The surface in question lies mainly at the N-terminus of a sequence from FliK, the flagellar hook-length control protein, from Flavobacteriales. A loop rich in valine and proline runs into a short strand there, offering both nonpolar side chains and backbone groups that can form hydrogen bonds.

Target: MPVVPSVGFQIRTLPVGYKRVNFNNRSYYAHNGIYFVKVNNYYEVITPEIGTVVYELPEDVEKVTIDGARYYEFNNVLYEKIQVDGTRAYEVIGFVEN

Starting nanobody: QVQLVESGGGSVQAGGSLRLSCAASGYTLSTYFVGWFRQAPGKEREGVAALYESVDAWYYADSVKGRFTVSLDNAKNTVYLQMNSLKPEDTALYYCAASDNPYYAANYSSNYDYWGQGTQVTVSA

Folding the sequences together gives this model.
């Protein structure tokens, strides 16, 4: 698994296998639960917006139960499993505080 | 065992420059998440800059962007912090830190496993 730095880091090149993610007419990039935005000629690791939808989560995602409901947590981001046109997906619904 | 030793601190007038060094023994820094932190008297330790060279990644706090540059010399296993256009607000004890866990936020000191003893930087008006 390629190693990607934490929120606030900047990188010159996106990891191989990244996916484009669109939300509210803004483009993000995602790879293994890490999100990027383009800044000038490089990319910055960011926290995704609530409502962002992705189709894959990292293998080491944690399953968590909150008030009897199942969620998924990775890198302080909480996801809820949803269906998009019959396809399994995951929506960012919130964040876990340190 | 991993040791980090800072050097290069000192006193300088505002607008001046200093270069801090952090020499490592026991491990190769290019495979580590390496960061610089600073702590002024009565304040919390704050992340200043970081480098994770194996993936060509870096971090700078907003207060130092454009003035500070972090770099690594692999042959000397030493990370540097070049500090230009220094301000009195930069006065602090500067620490080098390292971690082999890249998933933690660069600016949170609790995410670093190895620390140096610090080097003092004093910037006079």
């Amino acid at each position: 698994m390629p190693v990607v730095p934490s929120v606030g880091f900047q990188i010159r090149t996106l990891p191989v296998g990244y996916k484009r993610v669109n939300f509210n007419n803004r483009s993000y990039y995602a790879h293994n639960g890490i999100y990027f935005v383009k800044v000038n000629n490089y990319y910055e690791v960011i926290t995704p917006e609530i409502g962002t939808v992705v189709y894959e989560l990292p293998e080491d995602v944690e399953k968590v139960t909150i008030d009897g409901a199942r969620y998924y947590e990775f890198n302080n981001v909480l996801y809820e499993k949803i269906q998009v046109d019959g396809t399994r997906a995951y929506e960012v619904i919130g964040f876990v505080e340190n | 065992q991993v040791q980090l030793v800072e050097s290069g601190g000192g006193s300088v007038q505002a607008g001046g420059s200093l270069r801090l060094s952090c020499a490592a023994s026991g491990y190769t820094l290019s495979t580590y998440f390496v960061g610089w932190f600073r702590q002024a008297p009565g304040k919390e330790r704050e992340g200043v800059a970081a480098l994770y060279e194996s993936v060509d990644a870096w971090y700078y706090a907003d207060s130092v962007k454009g003035r500070f540059t972090v770099s690594l010399d692999n042959a000397k296993n030493t990370v540097y912090l070049q500090m230009n256009s220094l301000k009195p607000e930069d006065t602090a004890l500067y620490y080098c830190a390292a971690s082999d866990n890249p998933y933690y936020a660069a600016n949170y000191s609790s995410n670093y496993d190895y620390w140096g003893q610090g080097t003092q930087v004093t910037v006079s008006a």

All structures and outcomes here are computed, and no experiment backs them. Numbering runs sequentially along each chain, without an antibody scheme. Residues numbered up to 12 are the target's, and higher ones are the binder's unless stated. Each mutant is built on and compared with the reference, the best design so far, initially the starting nanobody.

Pro102Thr alters CDR3 in a binder that has no reliable pose, and so no assignable contacts. The modelled interaction is essentially unchanged. The pose remains undefined, and the mutation is not kept.

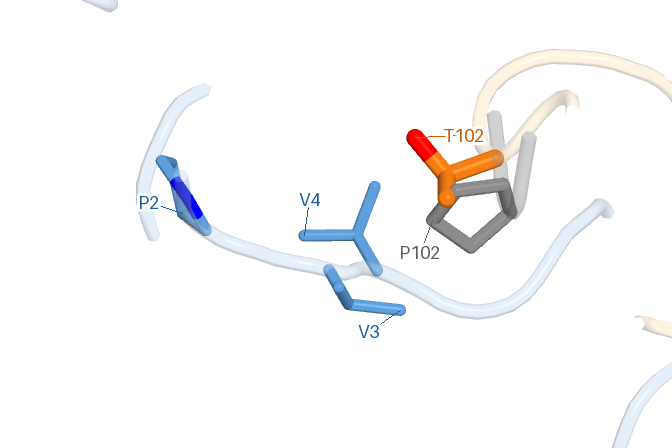
Pro102Thr near target Pro2, Val3 and Val4, with the old side chain gray, the new one orange and target residues blue. Each close-up shows one of several predicted models, with close polar atoms joined by dashes; the text goes by what most predictions agree on, which may be fewer bonds.

Pro102Thr + Tyr103Arg + Ala105Ser + Ala106Gln changes more of that unplaced loop. This mutant outperforms in silico and becomes the reference. A pose emerges in which Gln106 hydrogen-bonds with Ser6 and rests against Phe9, while the other new residues only graze the target. Glutamine's amide plausibly supplies an anchor that alanine cannot, though its effect is not isolated.

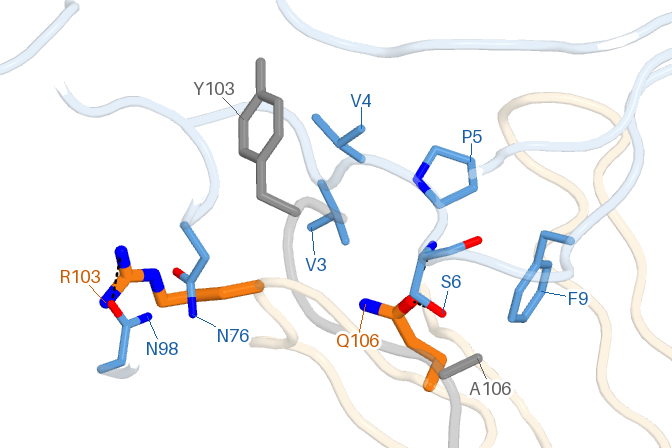
Ala106Gln and Tyr103Arg with target Val3 to Ser6, Phe9 and Asn76.

Phe33Leu replaces a CDR1 ring lying against Val3, Pro5 and Phe9. It is predicted to be tolerated, without displacing the reference. The pose shifts and leucine reaches only Phe9, suggesting that the ring's wider coverage is dispensable.

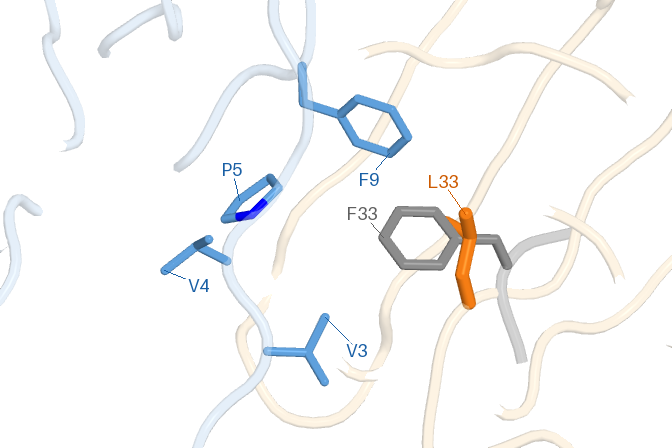
Phe33Leu with target Val3, Val4, Pro5 and Phe9.

Phe33Leu + Ala57Gly also removes a CDR2 methyl group that touches Pro5. The prediction comes out about level, so the reference stands. In a shifted pose, Leu33 loses steady contact, Gly57 skims Phe9 to Ile11, and Asp56 pairs its backbone with Arg12. Such gains may offset the packing lost by Ala50 and Tyr52.

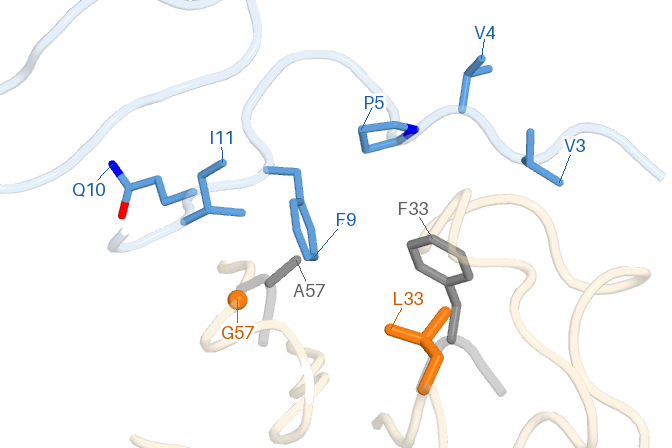
Ala57Gly and Phe33Leu with target Val3 to Pro5 and Phe9 to Ile11.

Val55Ile + Ser99Thr + Tyr104Phe + Tyr108Lys changes a valine brushing Pro5, a tyrosine against target Asn75, and two residues without steady contacts. The modelled interaction gets stronger, and all four are carried forward. Ile55 meets Val3, Phe104 bonds through its backbone to Ser6, and Thr102, Arg103 and Gln106 engage Val4. CDR3 seems better aligned along the target loop, although no single mutation can take the credit.

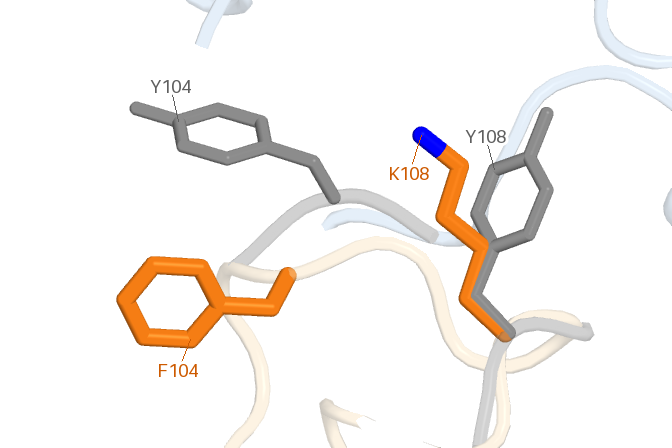
Tyr104Phe and Tyr108Lys, with the old binder laid onto the new pose and no target residue close enough to draw.

Phe33Asn + Asn107Leu swaps out the ring, now on Val3 and Phe9, and an asparagine lightly touching Ser6, Val7 and Phe9. The result is a predicted loss. Asn33 keeps only Phe9, Leu107 adds nothing, and CDR3 gives up contacts with Val4 and Ser6. A polar amide may suit this nonpolar patch poorly, or leucine may disturb the loop.

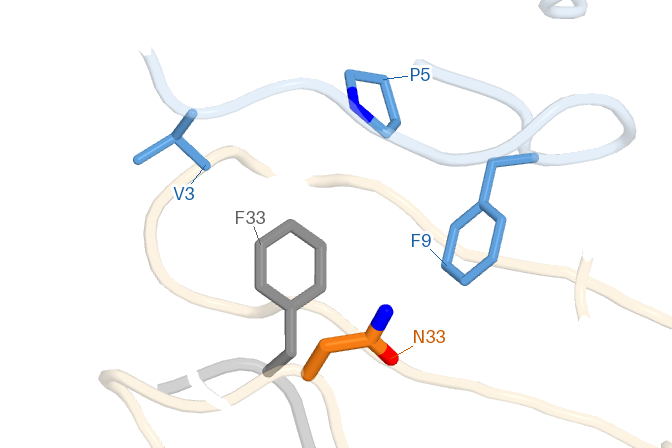
Phe33Asn with target Val3, Pro5 and Phe9.

Tyr52Glu + Thr102Ile replaces two residues that touch Val3, the threonine also hydrogen-bonding to the backbones of Pro2 and Val4. The pair underperforms in silico. Glu52 still reaches Val3 and Ile102 lies against Met1 and Val3, but both hydrogen bonds disappear. Extra packing probably cannot repay them, and a charge beside valine may add to the cost.

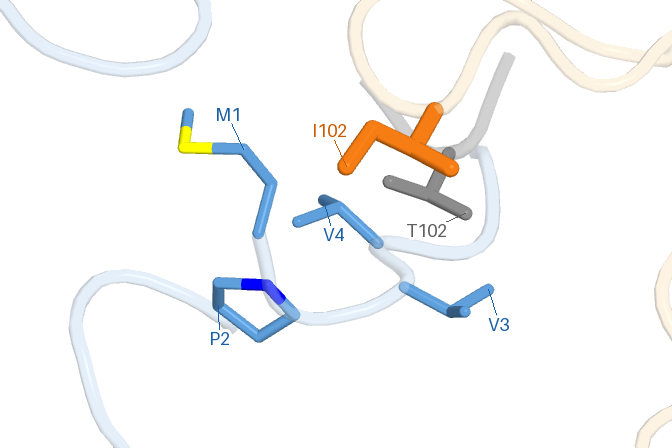
Thr102Ile with target Met1 to Val4.

Ala57Gly alone trims a residue that now only skims Phe9, Gln10 and Ile11. The modelled interaction gets weaker. Glycine makes the same faint contacts, but Ala50 leaves Phe9 and Gln106 loses hydrogen bonds to Val4 and Ser6. The cost therefore appears indirect, and Ile55 reaching Phe9 does not cover it.

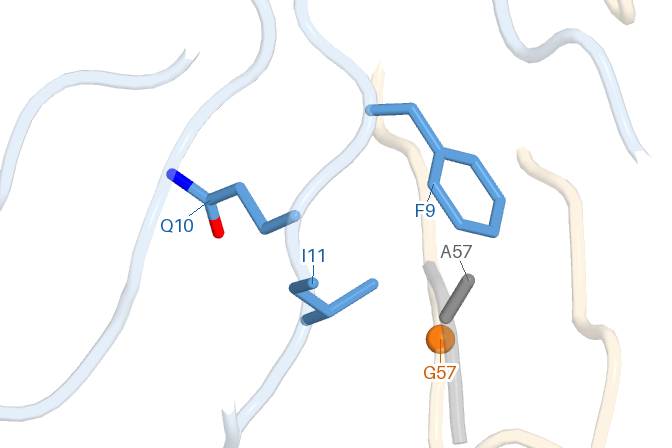
Ala57Gly with target Phe9, Gln10 and Ile11.

Phe33Leu + Ala57Gly returns on the current reference, where the ring covers Val3 and Phe9 and the alanine grazes the strand. Here it is predicted to be advantageous, and both mutations are adopted. Leu33 and Gly57 make only slight contact, but Tyr52 and Ile55 take over Phe9 from Ala50 and Tyr59, and Asp56 pairs its backbone with Arg12. The smaller residues may together let CDR2 settle along the strand. Context matters, since this pair was neutral earlier and glycine alone was unfavorable.

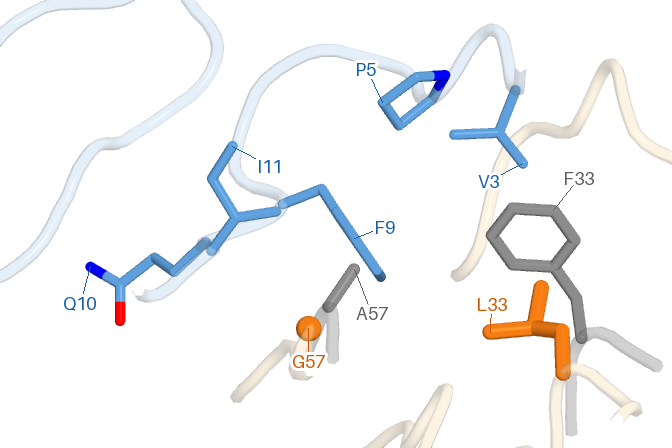
Phe33Leu and Ala57Gly with target Val3, Pro5 and Phe9 to Ile11.

Arg103Tyr restores the starting residue at a position resting on Val4. This is predicted to be damaging. Tyrosine keeps Val4 and even adds a hydrogen bond to target Asp60, so the contacts do not explain the loss.

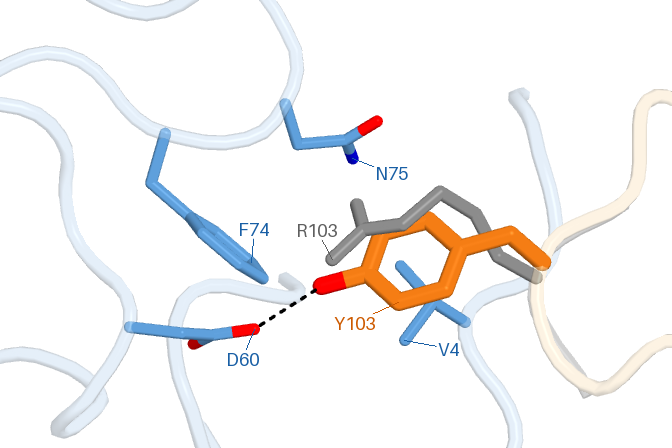
Arg103Tyr with target Val4, Asp60, Phe74 and Asn75.

Thr28Ser shortens a CDR1 residue with no lasting target contact. The prediction hardly moves, and the reference stays. Serine likewise remains off the interface.

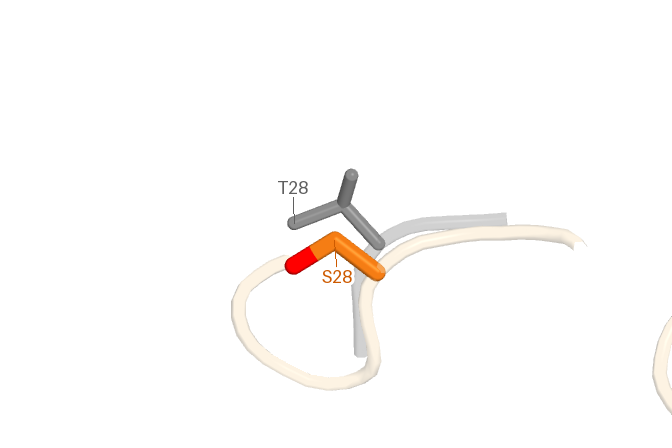
Thr28Ser, with no target residue near enough to show.

Asp56Gln + Gly57Ser + Tyr59Trp + Phe104Leu touches both main loops. Asp56 holds Arg12 by a salt bridge and backbone pairing, while Gly57 and Tyr59 brush the strand. Phe104 covers Val3, Pro5 and Phe9 and pairs its backbone with Val4 and Ser6. A large predicted loss follows. Neutral Gln56 lets go of Arg12, and Leu104 moves to Val4 and target Ile34 and Asn75. Losing both anchors probably outweighs Ser57 bonding to Gln10 and Trp59 lying on Gly8 and Phe9.

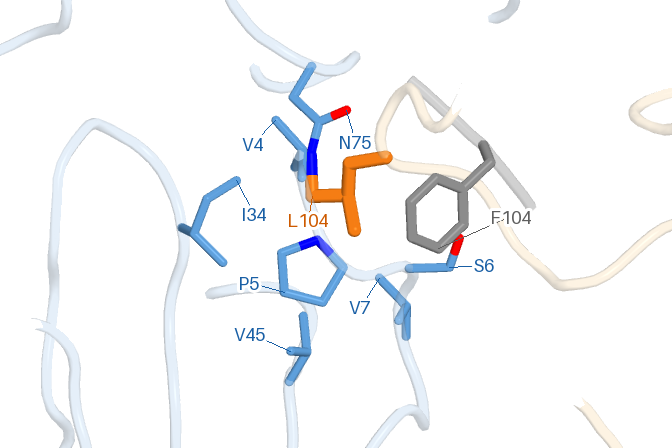
Phe104Leu, with the old binder laid onto the new pose, near target Val4 to Val7, Ile34 and Asn75.

Asn101Lys adds a positive charge at a CDR3 position that makes no steady contact. It brings a predicted gain and joins the reference. Lysine also stays clear of the target, but Arg103 acquires a hydrogen bond to target Asn75, hinting at an indirect effect on the loop.

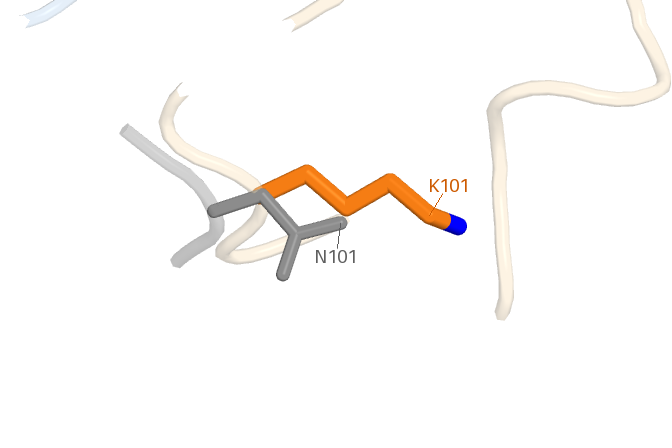
Asn101Lys, with no target residue within drawing range.

Leu33Phe + Glu53Ala + Asp100Thr + Arg103Gly changes a leucine grazing Phe9, two acidic residues off the interface, and the arginine touching Val4 and target Asn75. The modelled interaction gets much weaker. No reliable pose remains. Glycine may strip packing and loosen CDR3, but the blame cannot be assigned.

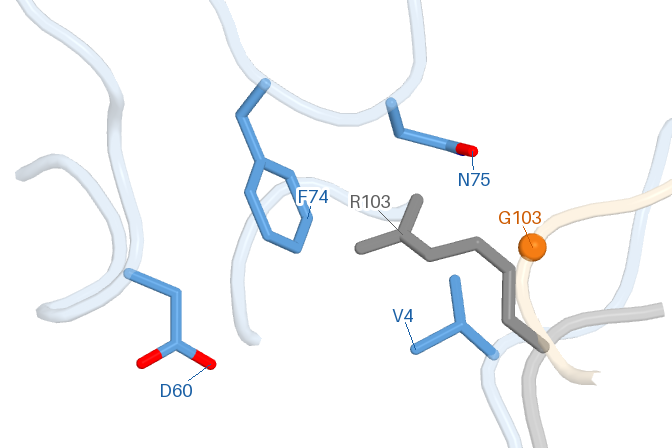
Arg103Gly with target Val4, Asp60, Phe74 and Asn75.

Asn111Asp puts a negative charge on another CDR3 residue without steady contact. It outperforms in silico and is retained. Asp111 stays off the target, Ile55 moves from Val3 to Pro2, and Gln106 gains a hydrogen bond to Ser6. Phe104 loses one of its bonds to Ser6 and Arg103 its bond to target Asn75, so these exchanges leave the gain unexplained.

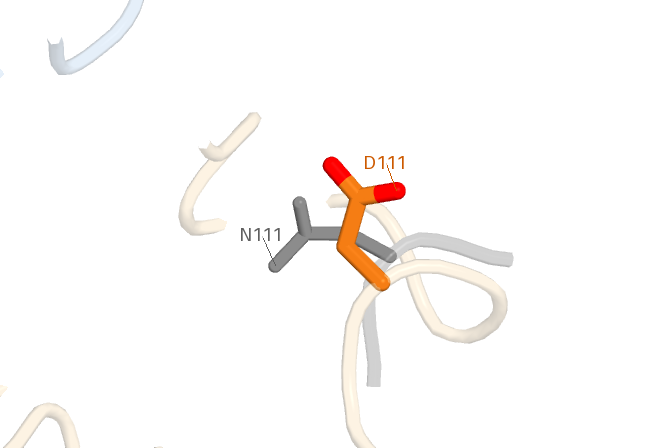
Asn111Asp, with no target residue close enough to appear.

Arg103Trp places a bulky ring where arginine lies against Val4. It is predicted to be severely damaging. The binder no longer finds a dependable pose. Together with the tyrosine result, this suggests that the site prefers a flexible, charged side chain to a rigid aromatic one.

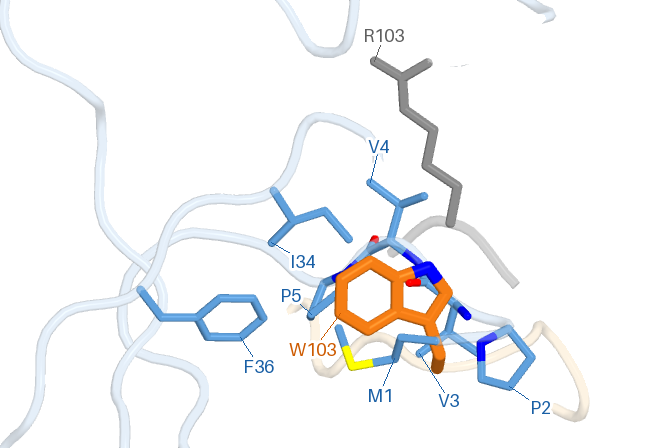
Arg103Trp laid onto the earlier design's pose, near target Met1 to Pro5, Ile34 and Phe36.

Phe104Met + Ser105Leu replaces the ring spanning Val3, Pro5 and Phe9 and a serine brushing Ser6. The mutant underperforms heavily in silico. Met104 loses steady contact, while Leu105 takes over Val3, Pro5 and the backbone pairing with Val4 and Ser6. The loop appears to slip by one residue, losing the Arg103 contact with Val4 and leaving no ring to bridge to Phe9.

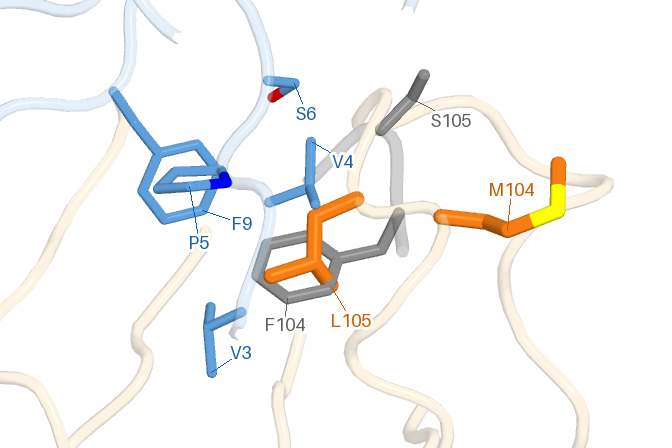
Phe104Met and Ser105Leu with target Val3 to Ser6 and Phe9.

Ile55Glu + Thr102Ser + Phe104Leu + Gln106Tyr alters the isoleucine on Pro2 and Phe9 and the CDR3 residues that hydrogen-bond along Val4 to Val7. The predicted loss is large. No trustworthy pose survives, plausibly because a charge enters a nonpolar patch just as the phenylalanine ring and glutamine amide are removed.

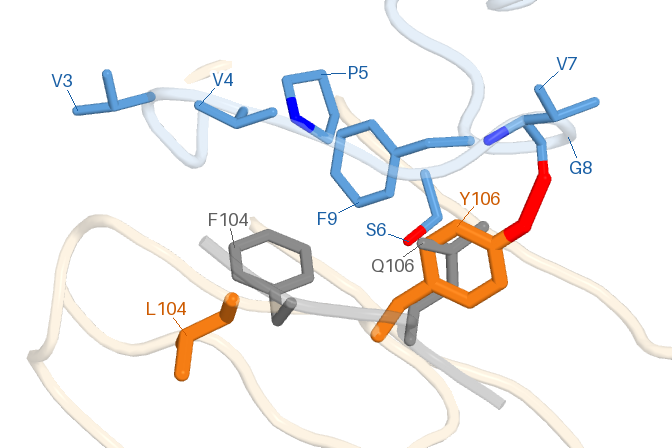
Gln106Tyr and Phe104Leu with target Val3 to Phe9.

Ile55Val + Gly57Val + Arg103Lys + Ser105Asn changes residues on Pro2 and Phe9, beside the strand, on Val4 and near Ser6, respectively. The modelled interaction gets far weaker. Val55 moves to Val3 and Val57 presses on Phe9 and Ile11, while Lys103 and Asn105 keep the old contacts. Backbone pairing is lost between Asp56 and Arg12 and between Phe104 and Ser6. Bulk at 57 may wedge CDR2 off the strand, though this is not tested alone.

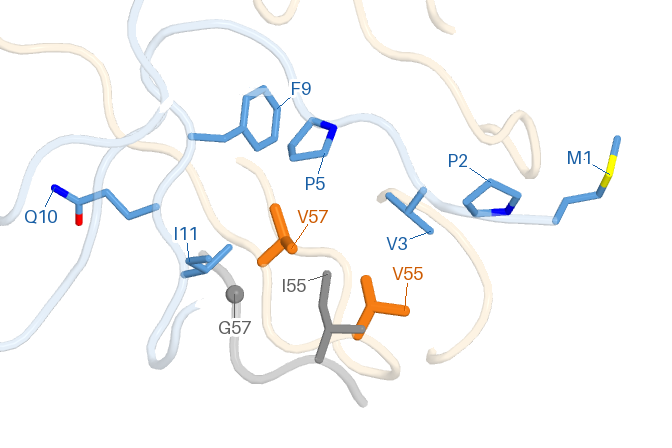
Ile55Val and Gly57Val with target Met1 to Val3, Pro5 and Phe9 to Ile11.

The best design overall is the reference reached with Asn111Asp, which far outperforms the start in silico and has a confidently modelled interface.

Final nanobody: QVQLVESGGGSVQAGGSLRLSCAASGYTLSTYLVGWFRQAPGKEREGVAALYESIDGWYYADSVKGRFTVSLDNAKNTVYLQMNSLKPEDTALYYCAATDKTRFSQNKSSDYDYWGQGTQVTVSA

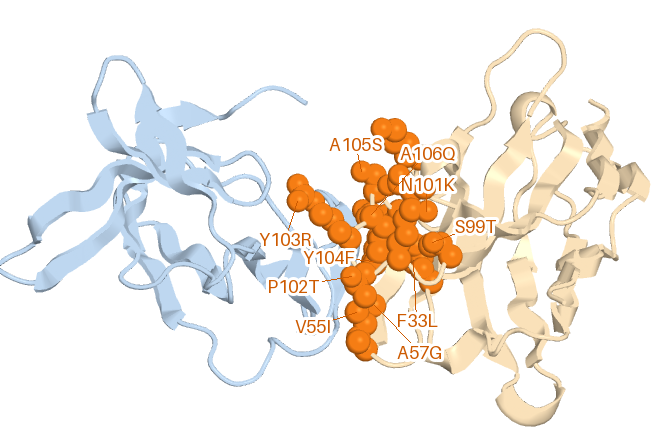
The final complex, with the target pale blue, the binder pale orange and side chains that differ from the start as orange spheres.

The predictions favor a binder that pairs with the target's N-terminal backbone at both ends while covering its nonpolar side chains. In CDR3, they favor Thr102 pairing with Val4, a flexible Arg103 alongside, Phe104 spanning Val3, Pro5 and Phe9, and the polar Gln106 bonding to Ser6 and Val7. In CDR2, Tyr52 and Ile55 provide nonpolar cover for Pro2, Val3 and Phe9, and acidic Asp56 holds Arg12. Trp58, never mutated, pairs with Gln10 and lies against Ile11, Arg12 and target Tyr42. Leu33 and Gly57 are favored together, and Lys101 and Asp111 help without steady target contact.

The predictions argue against aromatic residues at 103. With less certainty, because the mutations came in groups, they also argue against removing the ring at 104 or the charge at 56, putting acids at 52 or 55, and enlarging 57. Added packing repeatedly fails to compensate in the models when backbone pairing is lost.